Side-chain substitutions in a minibinder against a glutaredoxin domain-containing protein

A small helical binder faces a mixed chemical problem on this glutaredoxin domain-containing protein from an Oscillospiraceae bacterium. Nonpolar side chains and cysteines lie beside acidic and basic groups, so covering the greasy surface risks burying a charge without a partner. All structures and effects on binding were computed, not measured.

Target sequence: MRKIVLYGTPTCGDCPPVKEALTQAGVTFAFVDVCESVGSLKKYLKIRDTAESHAMVREKHSVGIPTIVIDGEVILVNGPDHVKELVETYKLLEE

Starting binder sequence (74 residues): GESSEENEEILNAFMDFYEKLQDYLDDPDAEFKEEDYNESFEFLKKMDSPNAKEMIKKLKKFIEEAKEEKKARQ

Predicted structure:
Amino acid sequence: MRKIVLYGTPTCGDCPPVKEALTQAGVTFAFVDVCESVGSLKKYLKIRDTAESHAMVREKHSVGIPTIVIDGEVILVNGPDHVKELVETYKLLEE
Amino acid sequence: GESSEENEEILNAFMDFYEKLQDYLDDPDAEFKEEDYNESFEFLKKMDSPNAKEMIKKLKKFIEEAKEEKKARQ
């Protein structure tokens, strides 16, 4: 099974539409609420603190969610239309 | 529901809060000072929205988890 993790939180304005787009596309993924615990937040921040995709997120001291990790590749997601691109680019419905 | 501006403000308050909590966690000599977090809690209380109230609960949980983490390191 392919590992796909979506980092976000329910109260983030962009997170619910992205999560819904993945769900409706039929993608199997884990959702990690970065605000659920110190442990979850630390796990996400290790990714945010090192990924090239998140350089501006670090500079502005923002959370940087939603973020998807697909097979170890870190991607800052900019909306549900971006999800459609990721489904095609990464073949998310193929095992 | 809350507007997207309100939700962004809530997340900004969360990040400001966590930066202070991280300083506490990262300094083995630091003691917990409730007053360091008062601004974040008062901001969220004034918003008085369902999402702000939920965030207050999460911040309290984060504080307790951080205190427990500090004890485990000793």
């Amino acid at each position: 099974m392919r590992k796909i993790v979506l980092y976000g939180t329910p109260t983030c304005g962009d997170c619910p539409p992205v999560k819904e787009a993945l769900t409706q596309a039929g993608v199997t993924f884990a959702f990690v609420d970065v605000c659920e615990s110190v442990g979850s937040l630390k796990k996400y921040l290790k990714i945010r603190d090192t990924a090239e995709s998140h350089a501006m997120v670090r500079e502005k001291h923002s959370v940087g969610i939603p973020t998807i990790v697909i097979d170890g590749e870190v991607i800052l997601v900019n909306g549900p239309d971006h999800v459609k691109e990721l489904v095609e680019t990464y073949k998310l419905l193929e095992e | 529901g809350e507007s997207s501006e309100e939700n962004e403000e809530i997340l900004n308050a969360f990040m400001d809060f966590y930066e202070k909590l991280q300083d506490y966690l990262d300094d083995p000599d630091a003691e917990f000072k409730e007053e360091d977090y008062n601004e974040s809690f008062e901001f969220l209380k004034k918003m008085d929205s369902p999402n702000a109230k939920e965030m207050i609960k999460k911040l309290k949980k984060f504080i307790e988890e951080a205190k427990e983490e500090k004890k485990a390191r000793q």

Residues are numbered along each chain. In the starting model, the binder's first helix met target T11, C12, C35, L41, L45 and V63, while its third helix ran along target D33, the C35 to S37 loop and the helix bearing V38 and K42. Each trial was built on and compared with the template, meaning the best design up to that point.

Carrying L11E+Y18F+E19Q+L25I, the binder in trial 1 was predicted to attach far less firmly. Binder L11 had rested against target C12, and Y18 against target L41 and L45, whereas E19 and L25 only grazed the target. The variant could not be placed reliably. A carboxylate at the nonpolar contact with C12 was a plausible cause, though the substitutions were not separated.

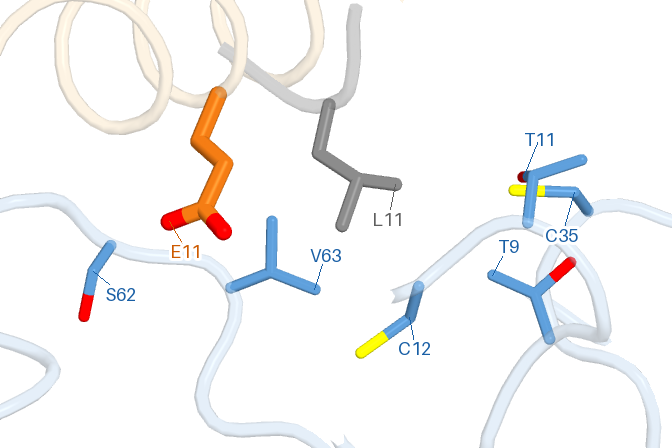
L11E near target C12 and V63, with the old side chain gray, the new one orange and target residues blue. Only one of the repeated predictions is pictured each time, with dashes for its possible hydrogen bonds; some don't hold up in repeat predictions, and the text doesn't count them.

In trial 2, the sequence containing K58I+K61N+F62Y+A66W bound far more loosely in the prediction. Binder K58 and K61 had formed salt bridges with target D33 and E36, respectively, and F62 had covered target C35 through V38 as well as L41. No dependable pose emerged. Both positive charges were gone, and the added hydroxyl and bulky indole may have crowded target V38.

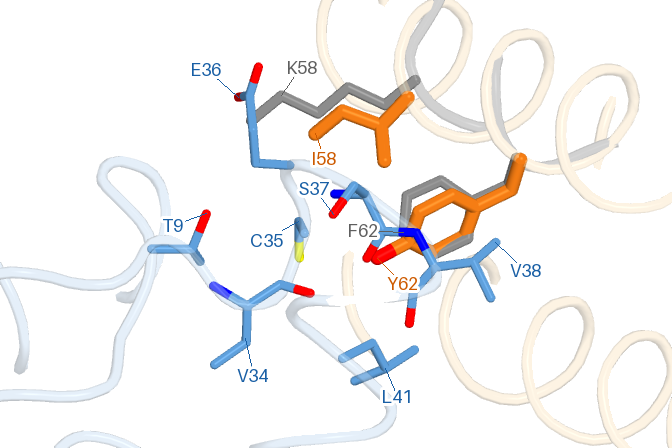
F62Y and K58I near target C35, V38 and L41, with the variant laid onto the earlier design's pose.

Following K61Y+F62L in trial 3, predicted affinity decreased relative to the template. Binder Y61 merely brushed target E36, losing the lysine's salt bridge and backbone hydrogen bond. L62 kept target S37 and V38 but no longer reached C35, E36 or L41, and binder N7 lost target T11. Leucine seemed too small to replace the ring, although the lost charge may also have mattered.

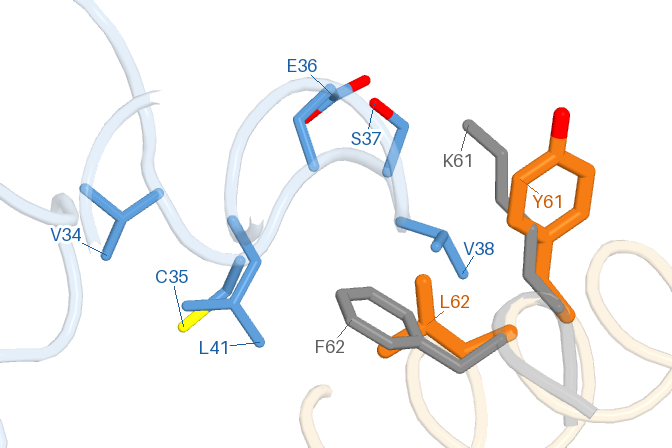
F62L and K61Y near target C35, E36, S37, V38 and L41.

In trial 4, Y18F+E19L+K58F+E69D appeared strongly detrimental to predicted binding. The complex was too uncertain for new contacts to be assigned. Phenylalanine at binder position 58 could not pair with target D33, and aspartate at 69 shortened the acid that had reached target K42. Either could have outweighed the changes in the first helix.

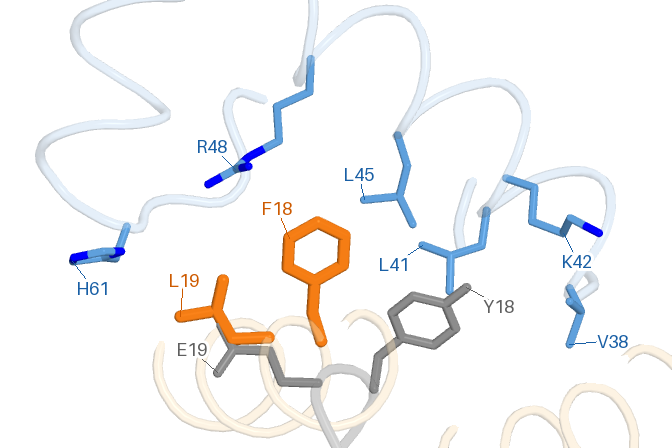
Y18F and E19L near target L41, L45 and H61.

The F14D+E69N variant of trial 5 was expected to bind far less tightly than the template. Binder F14 had lain against target C35 and L41, a nonpolar surface poorly suited to a small, charged aspartate. Asparagine at 69 also removed the charge that paired with target K42. With no credible pose, the two likely costs could not be told apart.

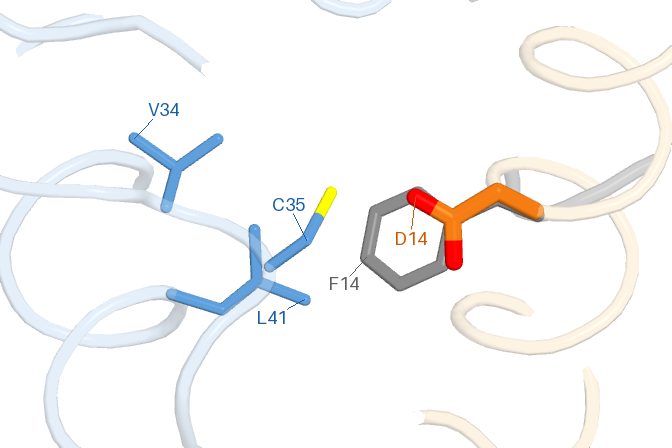
F14D near target C35 and L41, with the variant laid onto the earlier design's pose.

With L25I+N51T+E65D+R73F, the binder in trial 6 was predicted to attach less firmly. Binder N51 had contacted target T11, while E65 had lain along target S37 and V38 and hydrogen-bonded to the V38 backbone. Aspartate may have been too short for that bond, but the variant's placement was uncertain. Removing binder R73 from beside the similarly charged target K42 did not rescue the combination.

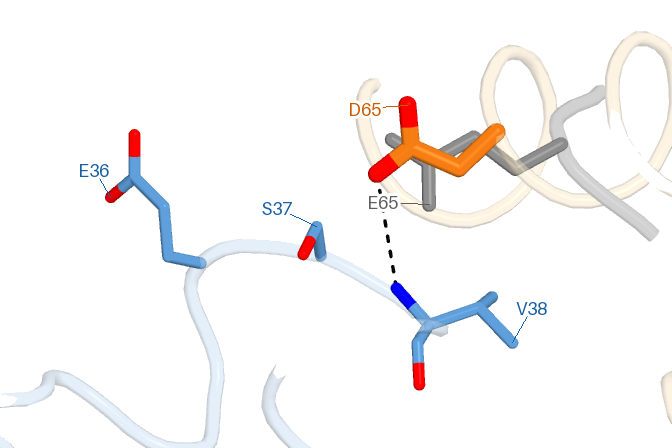
E65D near target E36, S37 and V38.

The sequence containing E19F+L25M+K58R+R73A, in trial 7, was modelled as binding far more tightly. Binder F19 settled against target H61 and M25 against target V38, where their predecessors had made only glancing contact. R58 kept the salt bridge to target D33 and the contact with C35, and added a hydrogen bond to the C35 backbone, as suits a guanidinium group with several donors. A73 removed a positive charge near target K42. Any of these could have contributed, and all four were carried forward as the new template.

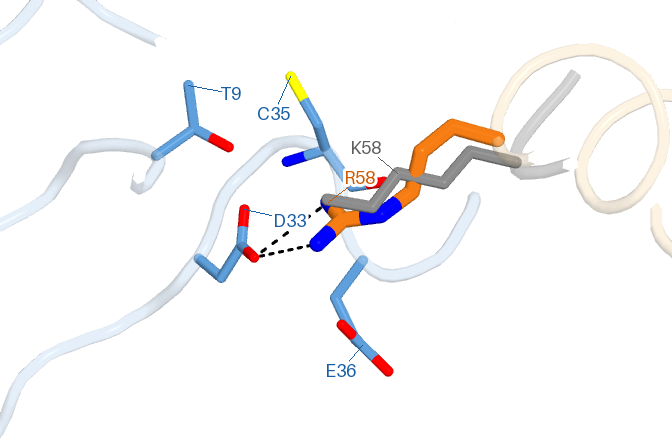
K58R near target D33, C35 and E36.

After E2D+E68A in trial 8, computed affinity stayed at about the template's level. Neither binder position made a lasting contact with the target before or after, consistent with the lack of effect. The substitutions were not retained.

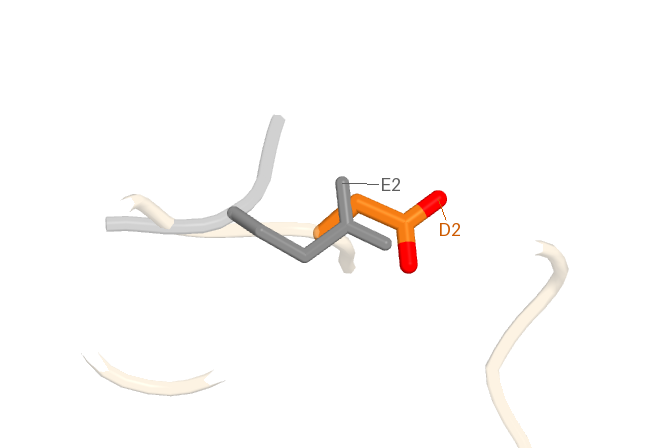
E2D, with no target residue close enough to be drawn.

In trial 9, L11Y+R58W+F62Y+E69Q appeared highly unfavorable to predicted binding. Binder positions 58 and 69 lost the charges that had paired with target D33 and K42. Tyrosines also brought hydroxyl groups to the largely nonpolar contacts of binder L11 with target C12 and binder F62 with target V38 and L41. No trustworthy pose was obtained to show which mattered most.

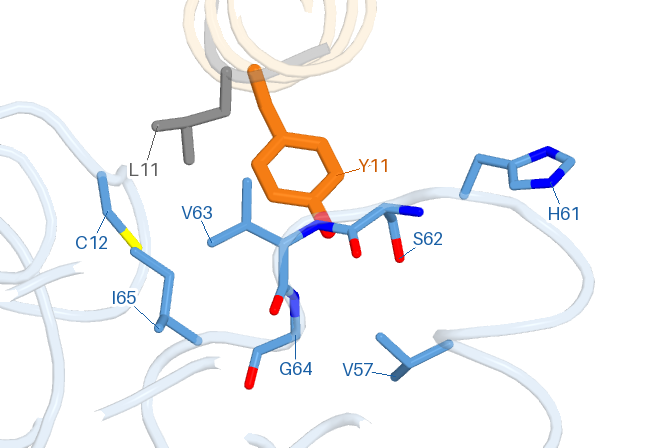
L11Y near target C12 and V63, with the variant laid onto the earlier design's pose.

The E54P+A66S variant of trial 10 was expected to bind much less tightly than the template, and its position on the target was unresolved. Binder E54 had made no steady contact and A66 had only skimmed target V38, so lost contacts explained little. Proline lacks a backbone amide hydrogen and may have distorted the third helix, which held binder R58, F62 and E65 in place.

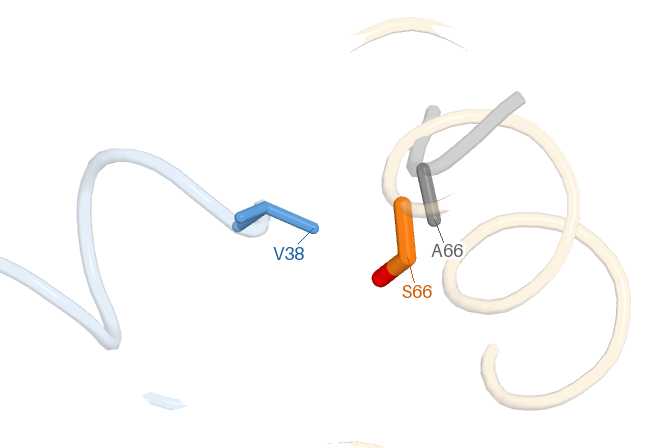
A66S near target V38.

Carrying M15Y+A66I, the binder in trial 11 was predicted to attach much less firmly. Binder Y15 kept the methionine's contact with target V63, reached H61 and hydrogen-bonded to R48. Binder I66 pressed against target V38, and binder L11 gained target V63. However, binder M25 lost target V38, and binder K61 lost its hydrogen bond to the target E36 backbone. The larger side chains may have bought local contacts by disturbing the fit elsewhere.

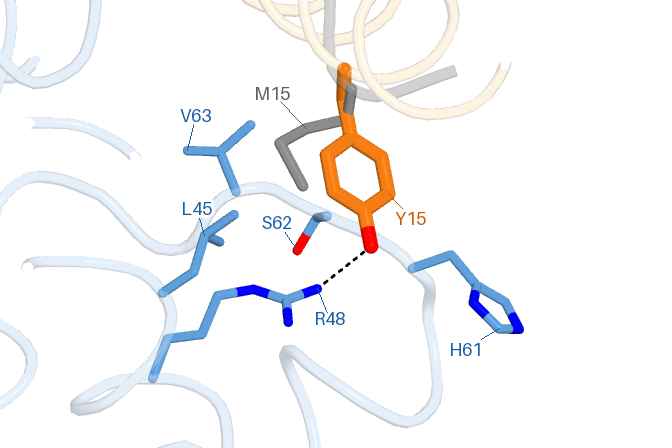
M15Y near target R48, H61 and V63.

In trial 12, the sequence containing M15E+E65V bound far more loosely in the model. A charge replaced the binder methionine that had lain against target V63, and valine could not reproduce the side-chain hydrogen bonding of binder E65 at the target V38 backbone. Each was a plausible mismatch, but no reliable arrangement of the complex was found.

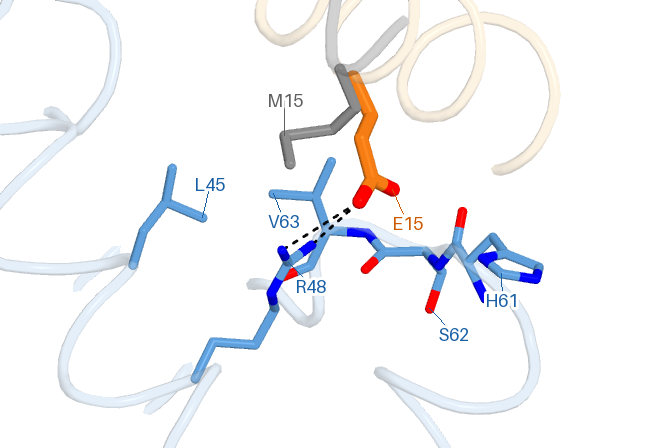
M15E near target R48, H61 and V63.

Following S4P+E54L+L59M+A73R in trial 13, predicted affinity was essentially maintained, and the template was kept. Binder positions 4, 54 and 59 remained out of steady contact, while R73 again lay near the positive target K42. Unless the other substitutions compensated, that repulsion cost little, suggesting that R73A was not the main source of the gain in trial 7. Tolerance of leucine at 54 also fitted the idea that proline there had been a backbone problem.

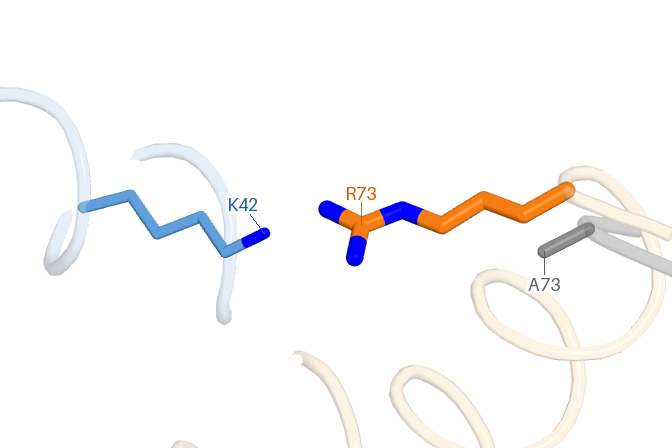
A73R near target K42.

In trial 14, G1S+S49G appeared beneficial to predicted binding. Both positions lay in binder loops and made no steady contact with the target in either form, so the contacts did not explain the gain. Glycine at 49 might have eased the turn into the third helix, but this remained conjecture. Both substitutions entered the template.

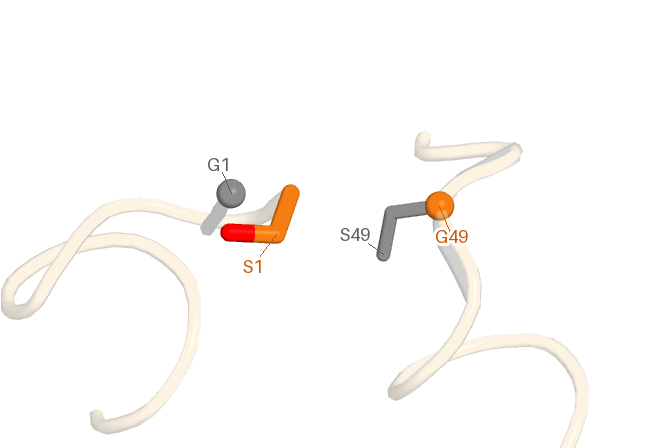
G1S and S49G, with the old binder laid onto the new pose and no target residue close enough to be drawn.

The N51T+K61Y variant of trial 15 was expected to bind far less tightly than the template. Binder N51 had met target T11, and K61 had hydrogen-bonded to the target E36 backbone. A branched threonine and a rigid tyrosine may have been unable to reproduce these contacts, although the pose was too doubtful to tell. Each had appeared in an earlier losing combination, but never alone.

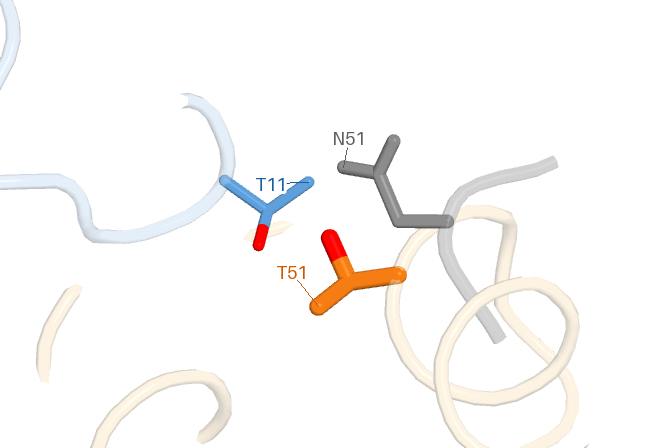
N51T near target T11.

With N7Y+Y18M+M25E+R58T, the binder in trial 16 was predicted to attach far less firmly. Binder N7 had only grazed target T11, but the other changes removed a ring from target L41 and L45, put a charge beside target V38 and eliminated the salt bridge to target D33. The variant found no convincing pose, and no single substitution could be blamed.

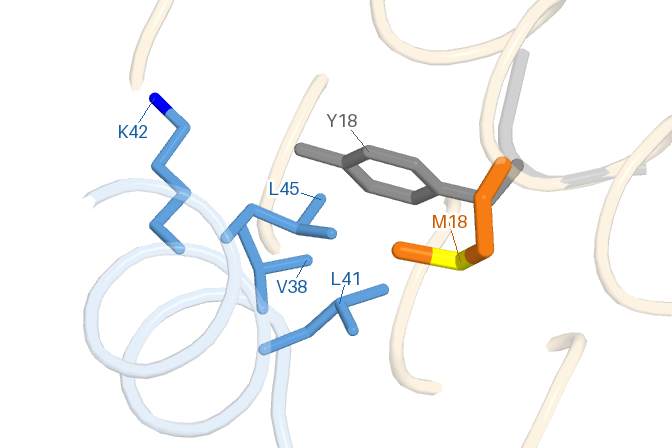
Y18M near target L41 and L45, with the variant laid onto the earlier design's pose.

The sequence containing Y18F+M47F, in trial 17, was computed to bind more loosely. Binder F18 retained target L41 and L45 and added V38, while position 47 stayed clear of the target. Elsewhere, binder L11 shifted from target C12 to V63, binder F14 lost target L41, and binder M15 and M55 gained target L41 and C35, respectively. This rearrangement may have fitted less well, but it could have arisen from either substitution.

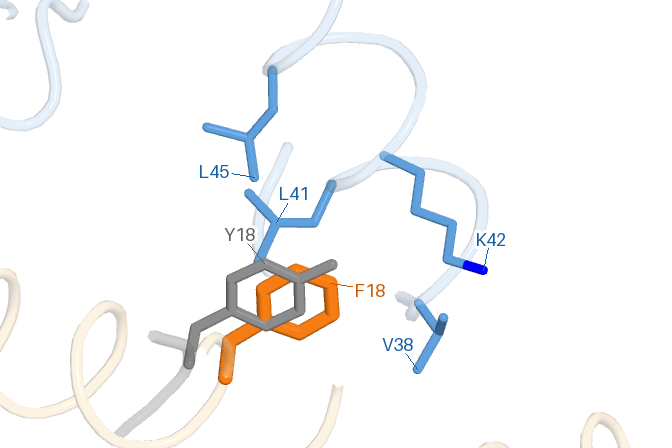
Y18F near target V38, L41 and L45.

After R58I+E69Y in trial 18, predicted affinity fell sharply relative to the template. Binder I58 still touched target C35 but lost the salt bridge to D33, the hydrogen bond to the C35 backbone and the contact with E36. Binder Y69 scarcely reached target K42, with which the glutamate had paired. Nonpolar contact apparently could not replace these charge pairs, although their separate worth remained unknown.

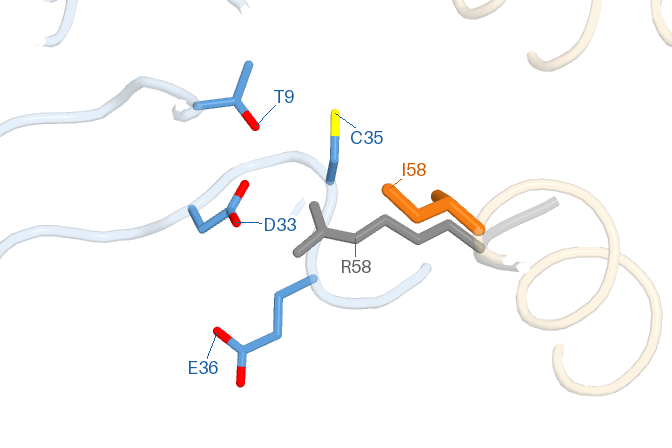
R58I near target D33, C35 and E36.

In trial 19, Y18F+G49S appeared strongly detrimental to predicted binding. Binder F18 met target L41 and L45 just as the tyrosine had, S49 made no steady contact, and binder F62 gained target E36. The contacts therefore did not account for the loss. G49S undid part of trial 14, and Y18F had occurred only in losing variants, so either or both could have been responsible.

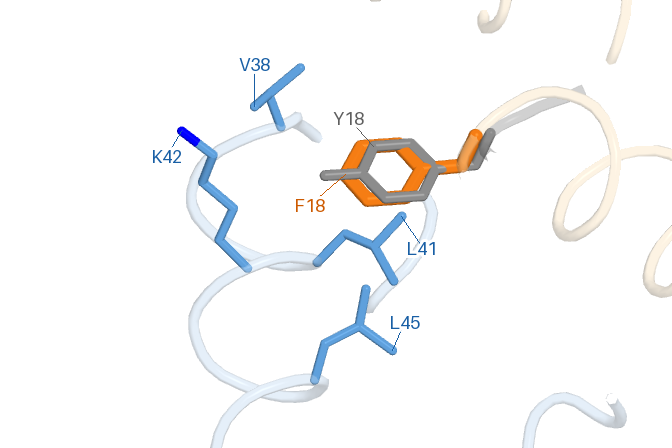
Y18F near target V38, K42, L41 and L45.

The best design overall was the template from trial 14, which differed from the start by G1S+E19F+L25M+S49G+K58R+R73A. It was predicted to bind far more tightly than the starting binder, and its interface was modelled with confidence.

Final binder sequence: SESSEENEEILNAFMDFYFKLQDYMDDPDAEFKEEDYNESFEFLKKMDGPNAKEMIKRLKKFIEEAKEEKKAAQ

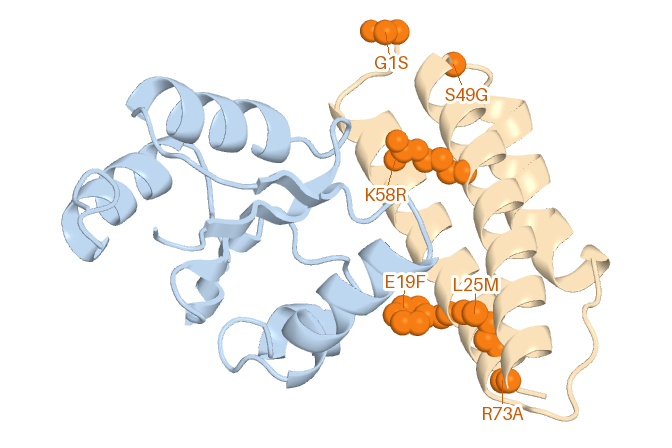
The whole final complex, with the target pale blue, the binder pale orange and the side chains that differ from the start shown as orange spheres.

The predictions favored a nonpolar face on the binder's first helix: L11 against target C12, F14 against C35 and L41, M15 against V63, Y18 against L41 and L45, and M25 against V38. Binder F19 arrived with the large gain, although its contact with target H61 was not among those of the final interface. On the third helix, they favored the phenyl ring of F62 over target C35, S37, V38 and L41, flanked by long polar side chains. These were binder R58 for target D33 and the C35 backbone, K61 for the E36 backbone, E65 for the V38 backbone and E69 for K42, with binder N51 meeting target T11.

Because substitutions were always made in groups, the preferences at single positions remained inferences. On that basis, the predictions argued against acids at binder positions 11, 14, 15 and 25, against neutral or shorter replacements at 58, 61, 65 and 69, and against proline within the third helix. They also favored keeping binder Y18 and F62, a small alanine at 66 beside target V38, and the S1 and G49 pair, whose predicted benefit the contacts left unexplained.